Scientist: How can a nanobody grip a site where exposed strand backbone lies among aromatic and acidic side chains? The target is a small CPxCG-related zinc finger protein from Coriobacteriia.

The target sequence: MAKTTGFSQLTCDRCGETIYATDNAPAAQSWRDVQRYTADGTAISRLLCPACNASYRDMAQKQDAAFGDFMAKREGEEE

The starting nanobody: QVQLVESGGGSVQAGGSLRLSCAASGSVSSISVMAWFRQAPGKGREGVAVIGKTAESADAVKGRFTISQDNAKNTLYLQMNSLKPEDTAMYYCAAVVGRLSSRFRVTDTTMDYWGQGTQVTVSS

A model of the two together, with the target as the first chain:
């Protein structure tokens, strides 16, 4: 287990929910860092609380489907 | 600039209580987080309690120490109950100013301003 000499302040980048946690606090372990790249290649990172991460995953599933459609290429297909 | 001045330290027998105060002055509206730290002889400085939008105490003192603040007087408090000899340390008030990252570590190396400290001695 990691030894702590302080606290972590976590703030949700979407809704602003804020918690303080020690290193081993279960509530902090359900928070997620999300990384994305913009169309011009800029990396962005956001921290999401559990509720906002659930909403993010719903949105991301739709993006996965759209990306999959984009990547689908059927060379030589007769139909 | 922010100035922090602690008071309320002293000697007490085990099981007793003390209330520490930290008066903040200067650009106090810029303070995002305040915290209490302590340093026992021969040890590093460790976080004891933190307050911003909410409050939290370190595991070692949870249930015994409570951080609070009086915004009208720009004063931070630490109520210390059920004191033990191992709580003997110099206690410091500290503050962070400005906008913080989404994951911000509240440690002895990330605080912007410190008080001079107030000694707490708990005897058996």
């Amino acid at each position: 287990m990691a030894k702590t000499t302080g606290f972590s302040q976590l703030t949700c980048d979407r809704c602003g929910e804020t918690i303080y946690a020690t290193d081993n606090a279960p509530a902090a372990q359900s928070w997620r860092d999300v990384q994305r790249y913009t169309a011009d290649g800029t990396a962005i990172s956001r921290l999401l609380c559990p509720a906002c991460n659930a909403s993010y995953r719903d949105m991301a599933q739709k993006q996965d489907a759209a990306f999959g459609d984009f990547m689908a290429k059927r060379e030589g297909e007769e139909e | 600039q922010v100035q922090l001045v602690e008071s309320g330290g002293g000697s007490v027998q085990a099981g007793g209580s003390l209330r520490l105060s930290c008066a903040a002055s200067g650009s106090v509206s810029s303070i995002s987080v305040m915290a209490w730290f302590r340093q026992a002889p021969g040890k590093g400085r460790e976080g004891v309690a933190v307050i911003g939008k909410t409050a939290e105490s370190a595991d070692a003192v949870k249930g015994r120490f409570t951080i609070s603040q009086d915004n009208a007087k720009n004063t931070l408090y630490l109520q210390m109950n059920s004191l033990k000899p191992e709580d003997t340390a110099m206690y410091y008030c500290a503050a962070v100013v400005g906008r913080l990252s989404s994951r911000f570590r509240v440690t002895d190396t990330t605080m912007d301003y410190w008080g001079q400290g107030t000694q707490v001695t708990v005897s058996s």

Colleague: The structures and binding outcomes here are all computer predictions, not measurements. Numbering runs sequentially along each chain. Each trial mutates the binder and is compared with the best design so far, the reference.

Scientist: What happens with Gly52→Leu + Phe104→Arg?

Colleague: Gly52 in CDR2 and Phe104 in CDR3 hydrogen-bond through their backbones to target Tyr20 and Gln9, respectively. Predicted affinity falls sharply. No reliable pose emerges, so contacts cannot explain the loss.

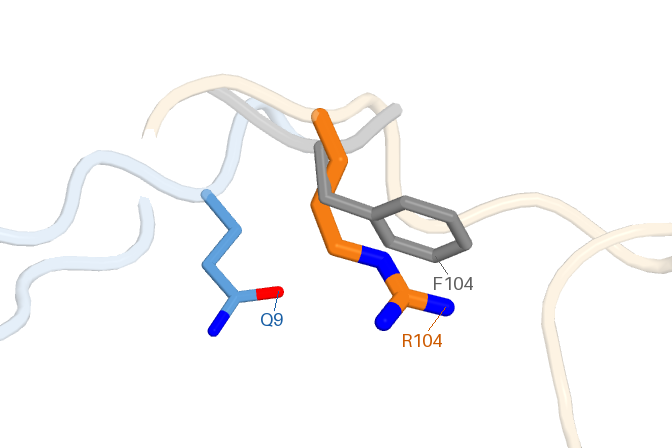
Phe104→Arg near target Gln9, with the old side chain gray, the new one orange and target residues blue. Dashes in these pictures mark polar contacts in a single prediction; a bond that most other predictions lack is treated as absent in the text.

Scientist: And Ile51→Asp + Gly52→Asp?

Colleague: Ile51 grazes target Tyr20, beside the Gly52 bond. Computed binding goes down. Both aspartates merely brush Tyr20, and the bond disappears. Position 52 may need glycine's small size, though neither replacement is tested alone.

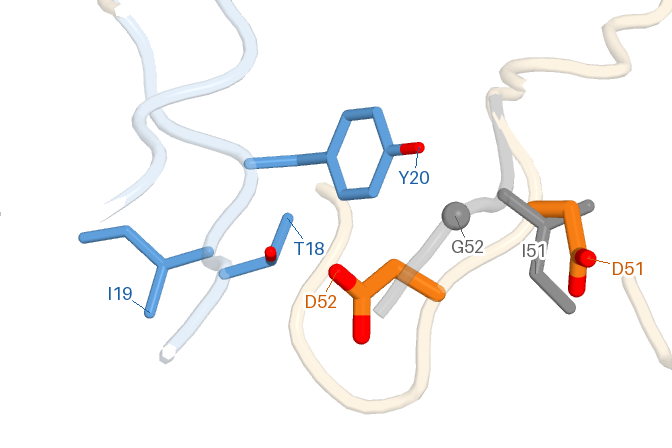
Ile51→Asp + Gly52→Asp near target Thr18, Ile19 and Tyr20, with the old binder overlaid on the new pose.

Scientist: What about Arg103→Gln + Arg105→Trp in CDR3?

Colleague: Arg103 lies against target Leu10 and Leu47 and forms a salt bridge with Asp33. Arg105 bonds to target Ser8 and pairs with Asp23. Predicted affinity is lower. Gln103 retains only Leu10, while Trp105 rests on target Phe7 and Ser8. Losing both salt bridges probably hurts.

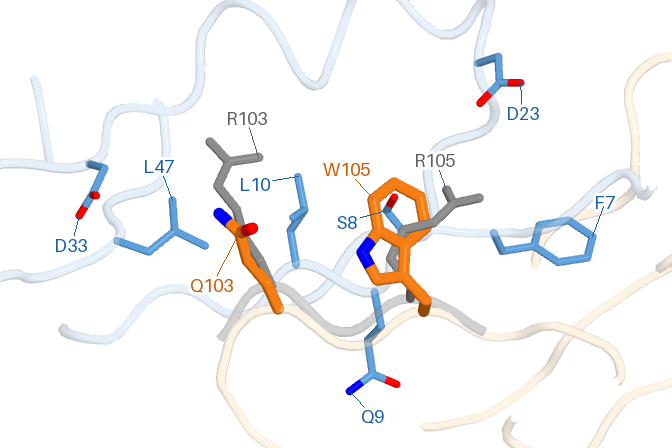
Arg103→Gln + Arg105→Trp with target Phe7, Leu10, Asp23 and Asp33.

Scientist: Thr107 just reaches target Gly6. Does Thr107→Asp matter?

Colleague: Predicted affinity rises, making this the reference. Asp107 only skims target Thr4 through Gly6, but binder Arg105 gains a bond to Thr4's backbone and contact with Gly6, and binder Asp108 meets Thr4. The benefit may come through these neighbors.

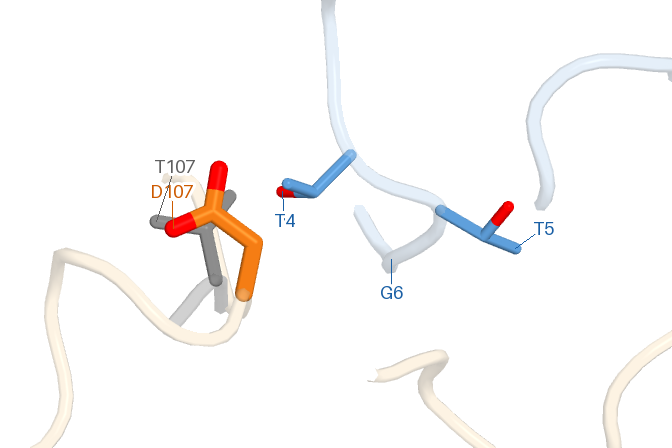
Thr107→Asp beside target Thr4, Thr5 and Gly6.

Scientist: How does Lys53→Ser + Arg103→Val fare?

Colleague: Lys53 leans on target Thr18, while Arg103 holds the target's leucines and Asp33. Computed binding goes down. Ser53 makes only glancing contact, and Val103 keeps just Leu10. Both replacements seem too short.

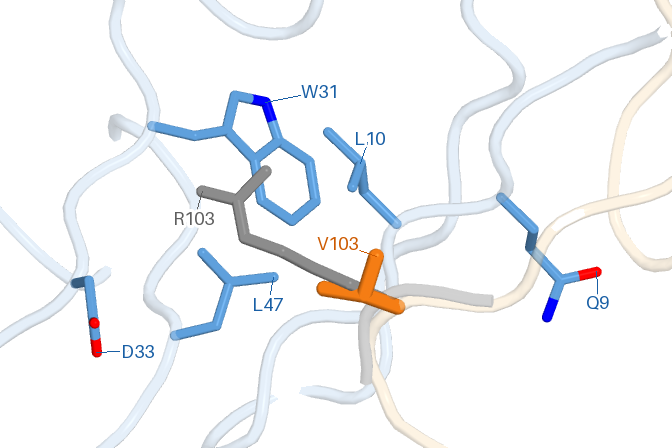
Arg103→Val near target Leu10, Asp33 and Leu47.

Scientist: And Ala55→Pro + Asp107→Thr?

Colleague: Ala55 brushes target Tyr20, and Asp107 the target's Thr4 loop. Predicted affinity is far lower. Neither replacement holds steady contact, and binder Gly47 and Arg105 lose their bonds to that loop. Proline may distort CDR2, compounding the reversal at 107.

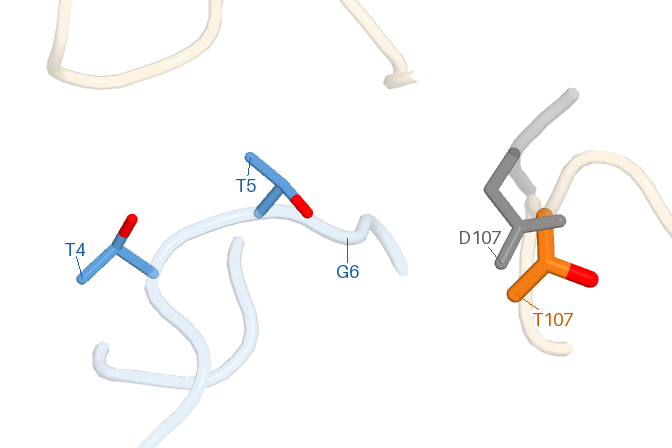
Asp107→Thr beside target Thr4, Thr5 and Gly6.

Scientist: What does Ser102→Ala + Arg103→Ile do?

Colleague: Ser102 pairs backbones with target Thr11, hydrogen-bonds to Asp13 and touches Leu47, next to Arg103's salt bridge. Predicted affinity falls. Backbone pairing and leucine packing survive, but both aspartate interactions vanish, suggesting that nonpolar contact cannot replace them.

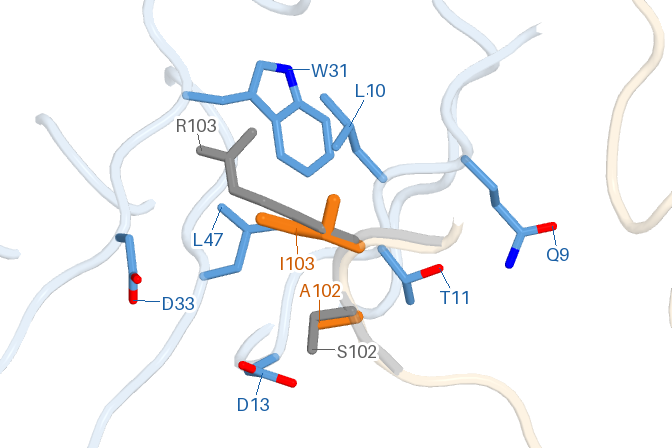
Ser102→Ala + Arg103→Ile with target Leu10, Asp13, Asp33 and Leu47.

Scientist: In CDR2, what about Thr54→Gly + Glu56→Tyr?

Colleague: Thr54 bonds to target Thr18's backbone, and Glu56 lies against target Phe7 and Tyr20. Computed binding goes up, and both mutations join the reference. Gly54 grazes Tyr20, and Tyr56 meets both rings. An aromatic partner plausibly suits them better than a carboxylate, outweighing lost contacts with target Thr4 and Thr5, though neither mutation is isolated.

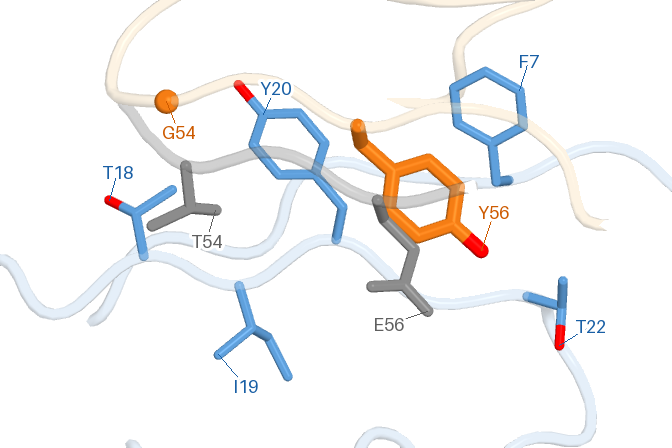
Thr54→Gly + Glu56→Tyr near target Phe7, Thr18 and Tyr20.

Scientist: Tyr56 now touches those rings, and Ser102 still bonds to target Asp13. What of Tyr56→Arg + Ser102→Pro?

Colleague: Predicted affinity is lower. Arg56 keeps the ring contacts, reaches target Thr22 and bonds to Tyr20's backbone. Pro102 retains backbone pairing but loses the Asp13 bond. Removing either serine's hydroxyl or tyrosine's ring could be responsible.

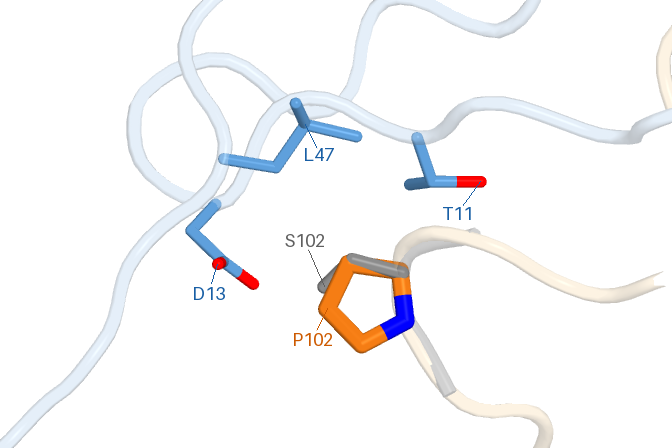
Ser102→Pro with target Thr11, Asp13 and Leu47.

Scientist: And the trial with Ala55→Thr + Val97→Thr?

Colleague: Ala55 skims target Tyr20, and Val97 has no stable target partner. Computed binding is about unchanged, so the reference stays. The threonines are similarly peripheral, which probably explains it.

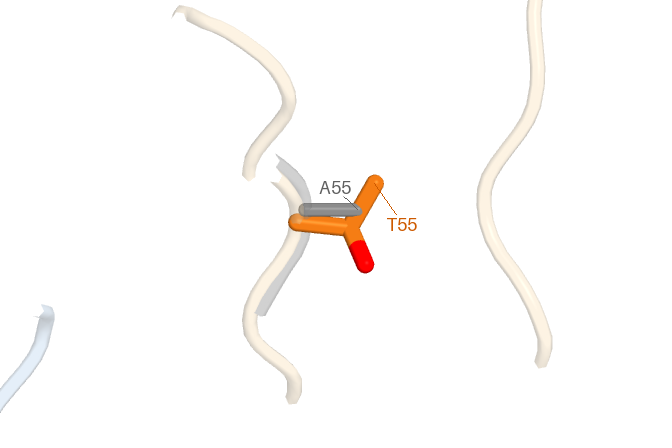
Ala55→Thr, with no target residue close enough to draw.

Scientist: What about Arg103→Glu alone, where arginine meets target Leu10, Leu47 and Asp33?

Colleague: Predicted affinity falls steeply. Glu103 keeps only Leu10, and Asp33 probably repels it. That fits the milder losses in trials with neutral replacements here.

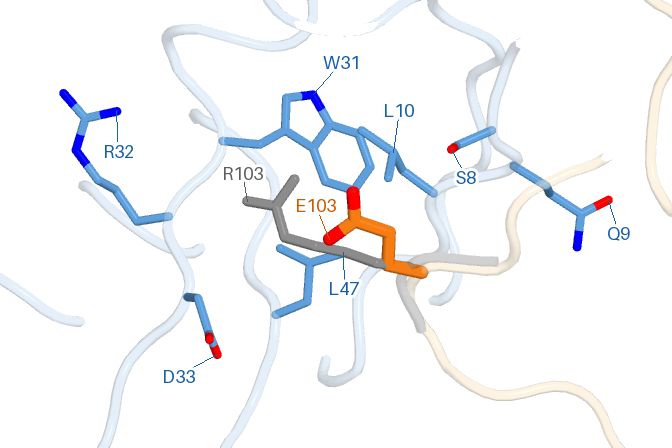
Arg103→Glu near target Leu10, Asp33 and Leu47.

Scientist: How about Gly54→Met + Tyr56→Ile?

Colleague: Gly54 lightly touches target Tyr20, while Tyr56 covers both target rings. Computed binding goes down. Met54 settles against target Ile19 and Tyr20, and Ile56 still meets both rings. The contacts offer no clear explanation, though aromatic character at 56 may matter.

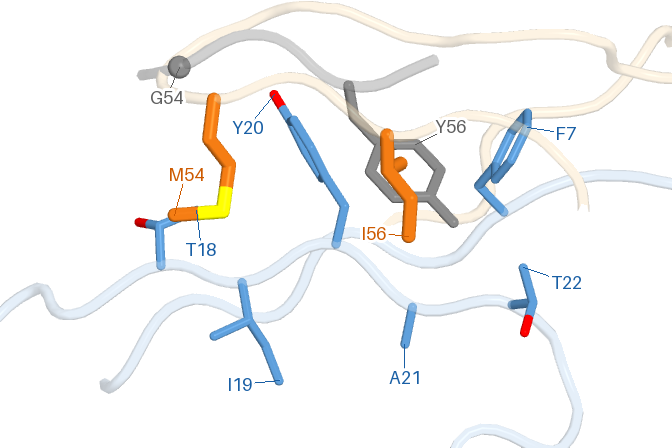
Gly54→Met + Tyr56→Ile near target Phe7, Ile19 and Tyr20.

Scientist: And Val33→Ser + Gly54→Asp?

Colleague: Binder Val33, in CDR1, grazes target Gln9, as Gly54 does Tyr20. Predicted affinity holds roughly level, and neither mutation is kept. Ser33 loses contact, Asp54's backbone bonds to Tyr20, and binder Lys53 leaves target Thr18. These changes may cancel.

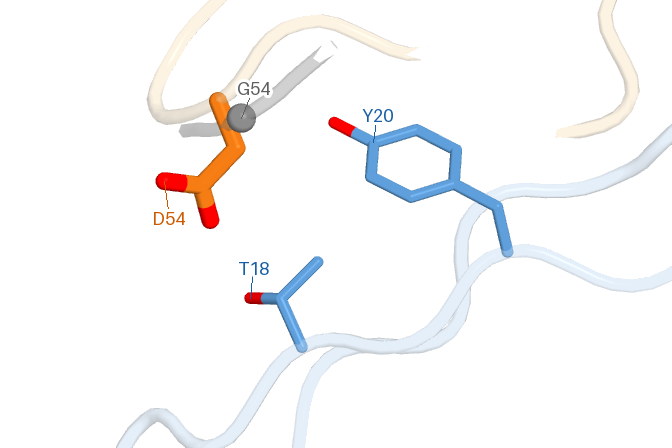
Gly54→Asp beside target Thr18 and Tyr20.

Scientist: Arg105 pairs with target Asp23. What follows from Arg105→Tyr?

Colleague: Lower predicted affinity. Tyr105 lies against target Gly6 and Phe7, without the salt bridge. As with tryptophan, ring packing seems a poor substitute for positive charge.

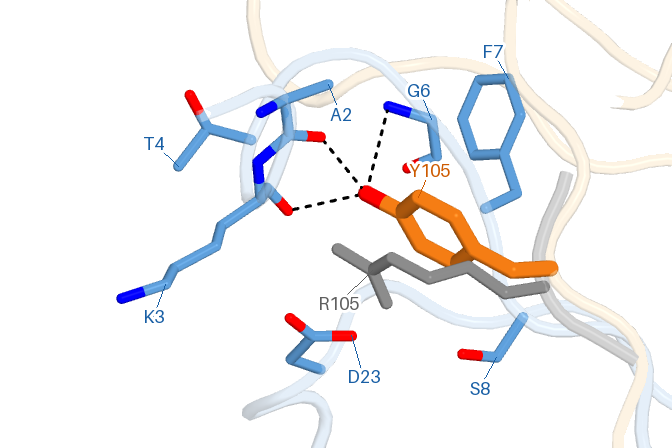
Arg105→Tyr near target Gly6, Phe7 and Asp23.

Scientist: What about Val28→Thr + Gly54→Thr?

Colleague: Val28 has no lasting target contact, and Gly54 borders target Tyr20. Computed binding hardly moves, leaving the reference unchanged. Thr28 stays uninvolved, while Thr54 makes the same contact trade as aspartate. This tolerance suggests that Tyr56 drives the earlier gain.

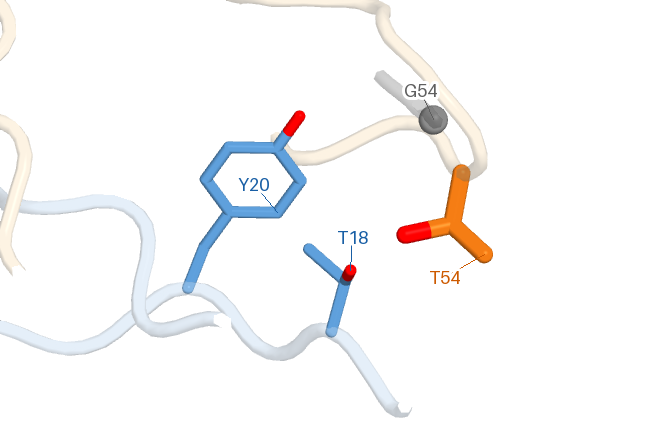
Gly54→Thr beside target Thr18 and Tyr20.

Scientist: And Val33→Leu + Asp112→Asn?

Colleague: Val33 brushes target Gln9, and Asp112 in CDR3 has no steady target partner. Predicted affinity is higher, so both mutations enter the reference. Leu33 skims target Gln9 and Tyr20, Asn112 remains uninvolved, and binder Lys53 gains backbone bonds to Gln9 and Tyr20. Either mutation might help seat CDR2.

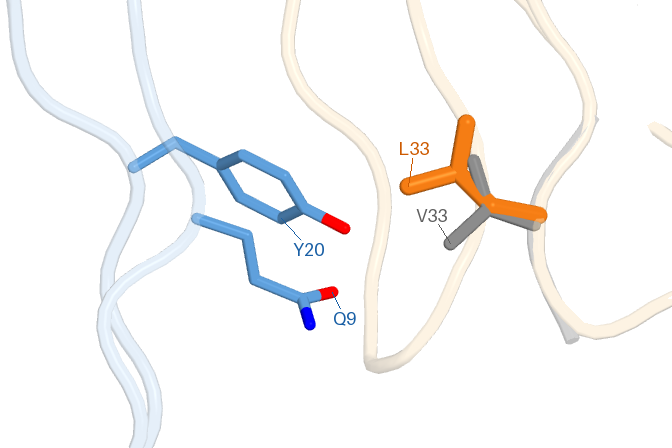
Val33→Leu near target Gln9 and Tyr20.

Scientist: What does Ser102→Tyr do, given serine's contacts with target Thr11, Asp13 and Leu47?

Colleague: Predicted affinity falls. Tyr102 preserves those contacts and adds packing along target Thr11, Cys12 and Asp13, while binder Arg105 loses target Gly6. The bulk may shift CDR3, but the contacts do not settle it.

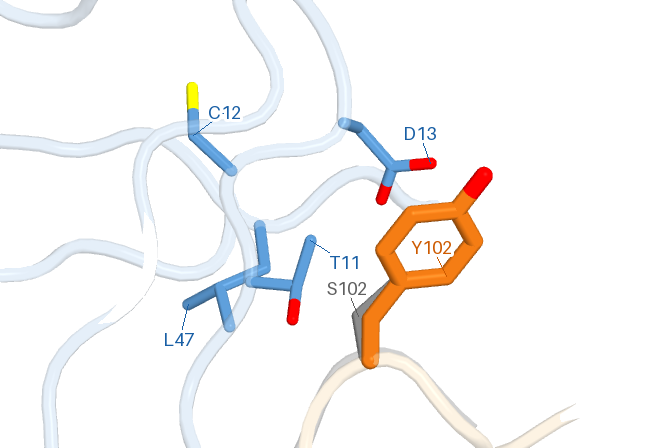
Ser102→Tyr with target Thr11, Cys12, Asp13 and Leu47.

Scientist: Which design is best overall?

Colleague: The one carrying Val33→Leu + Thr54→Gly + Glu56→Tyr + Thr107→Asp + Asp112→Asn. Its predicted affinity is far higher than the starting design's, and its interface is modelled confidently.

Its sequence: QVQLVESGGGSVQAGGSLRLSCAASGSVSSISLMAWFRQAPGKGREGVAVIGKGAYSADAVKGRFTISQDNAKNTLYLQMNSLKPEDTAMYYCAAVVGRLSSRFRVDDTTMNYWGQGTQVTVSS

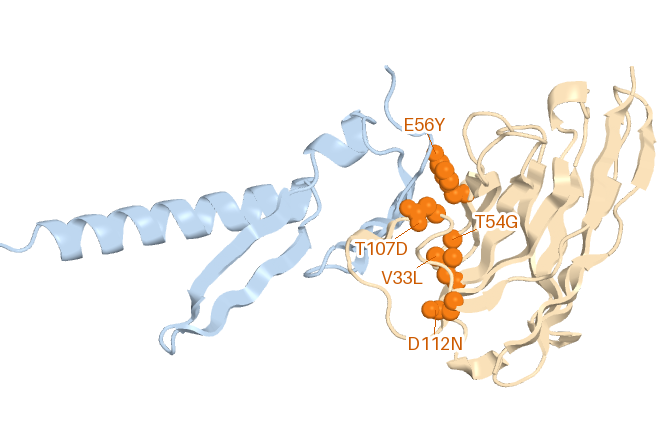
The final complex, with the target pale blue, the binder pale orange and side chains that differ from the start as orange spheres.

Scientist: So what does this target want from a binder?

Colleague: The predictions favor a CDR3 that pairs like a strand, with the backbones of binder residues 102, 104 and 106 bonding to target Thr11, Gln9 and Phe7. Its side chains complement the target's acids: small, polar Ser102 for Asp13, Arg103 for Asp33 and the nearby leucines, and Arg105 for Asp23.

In CDR2, they favor Val50 and an aromatic residue at 56 against target Phe7 and Tyr20, with Gly52 and its neighbors supplying backbone bonds. Position 54 accepts glycine, threonine or aspartate. At the margins, Asp107 and the pairing of Leu33 with Asn112 appear to help indirectly.

They argue against removing either arginine, especially for an acid at 103, and against bulk at 102. Replacing Gly52 or introducing proline at 55 or 102 also looks unfavorable, although that evidence comes only from paired mutations.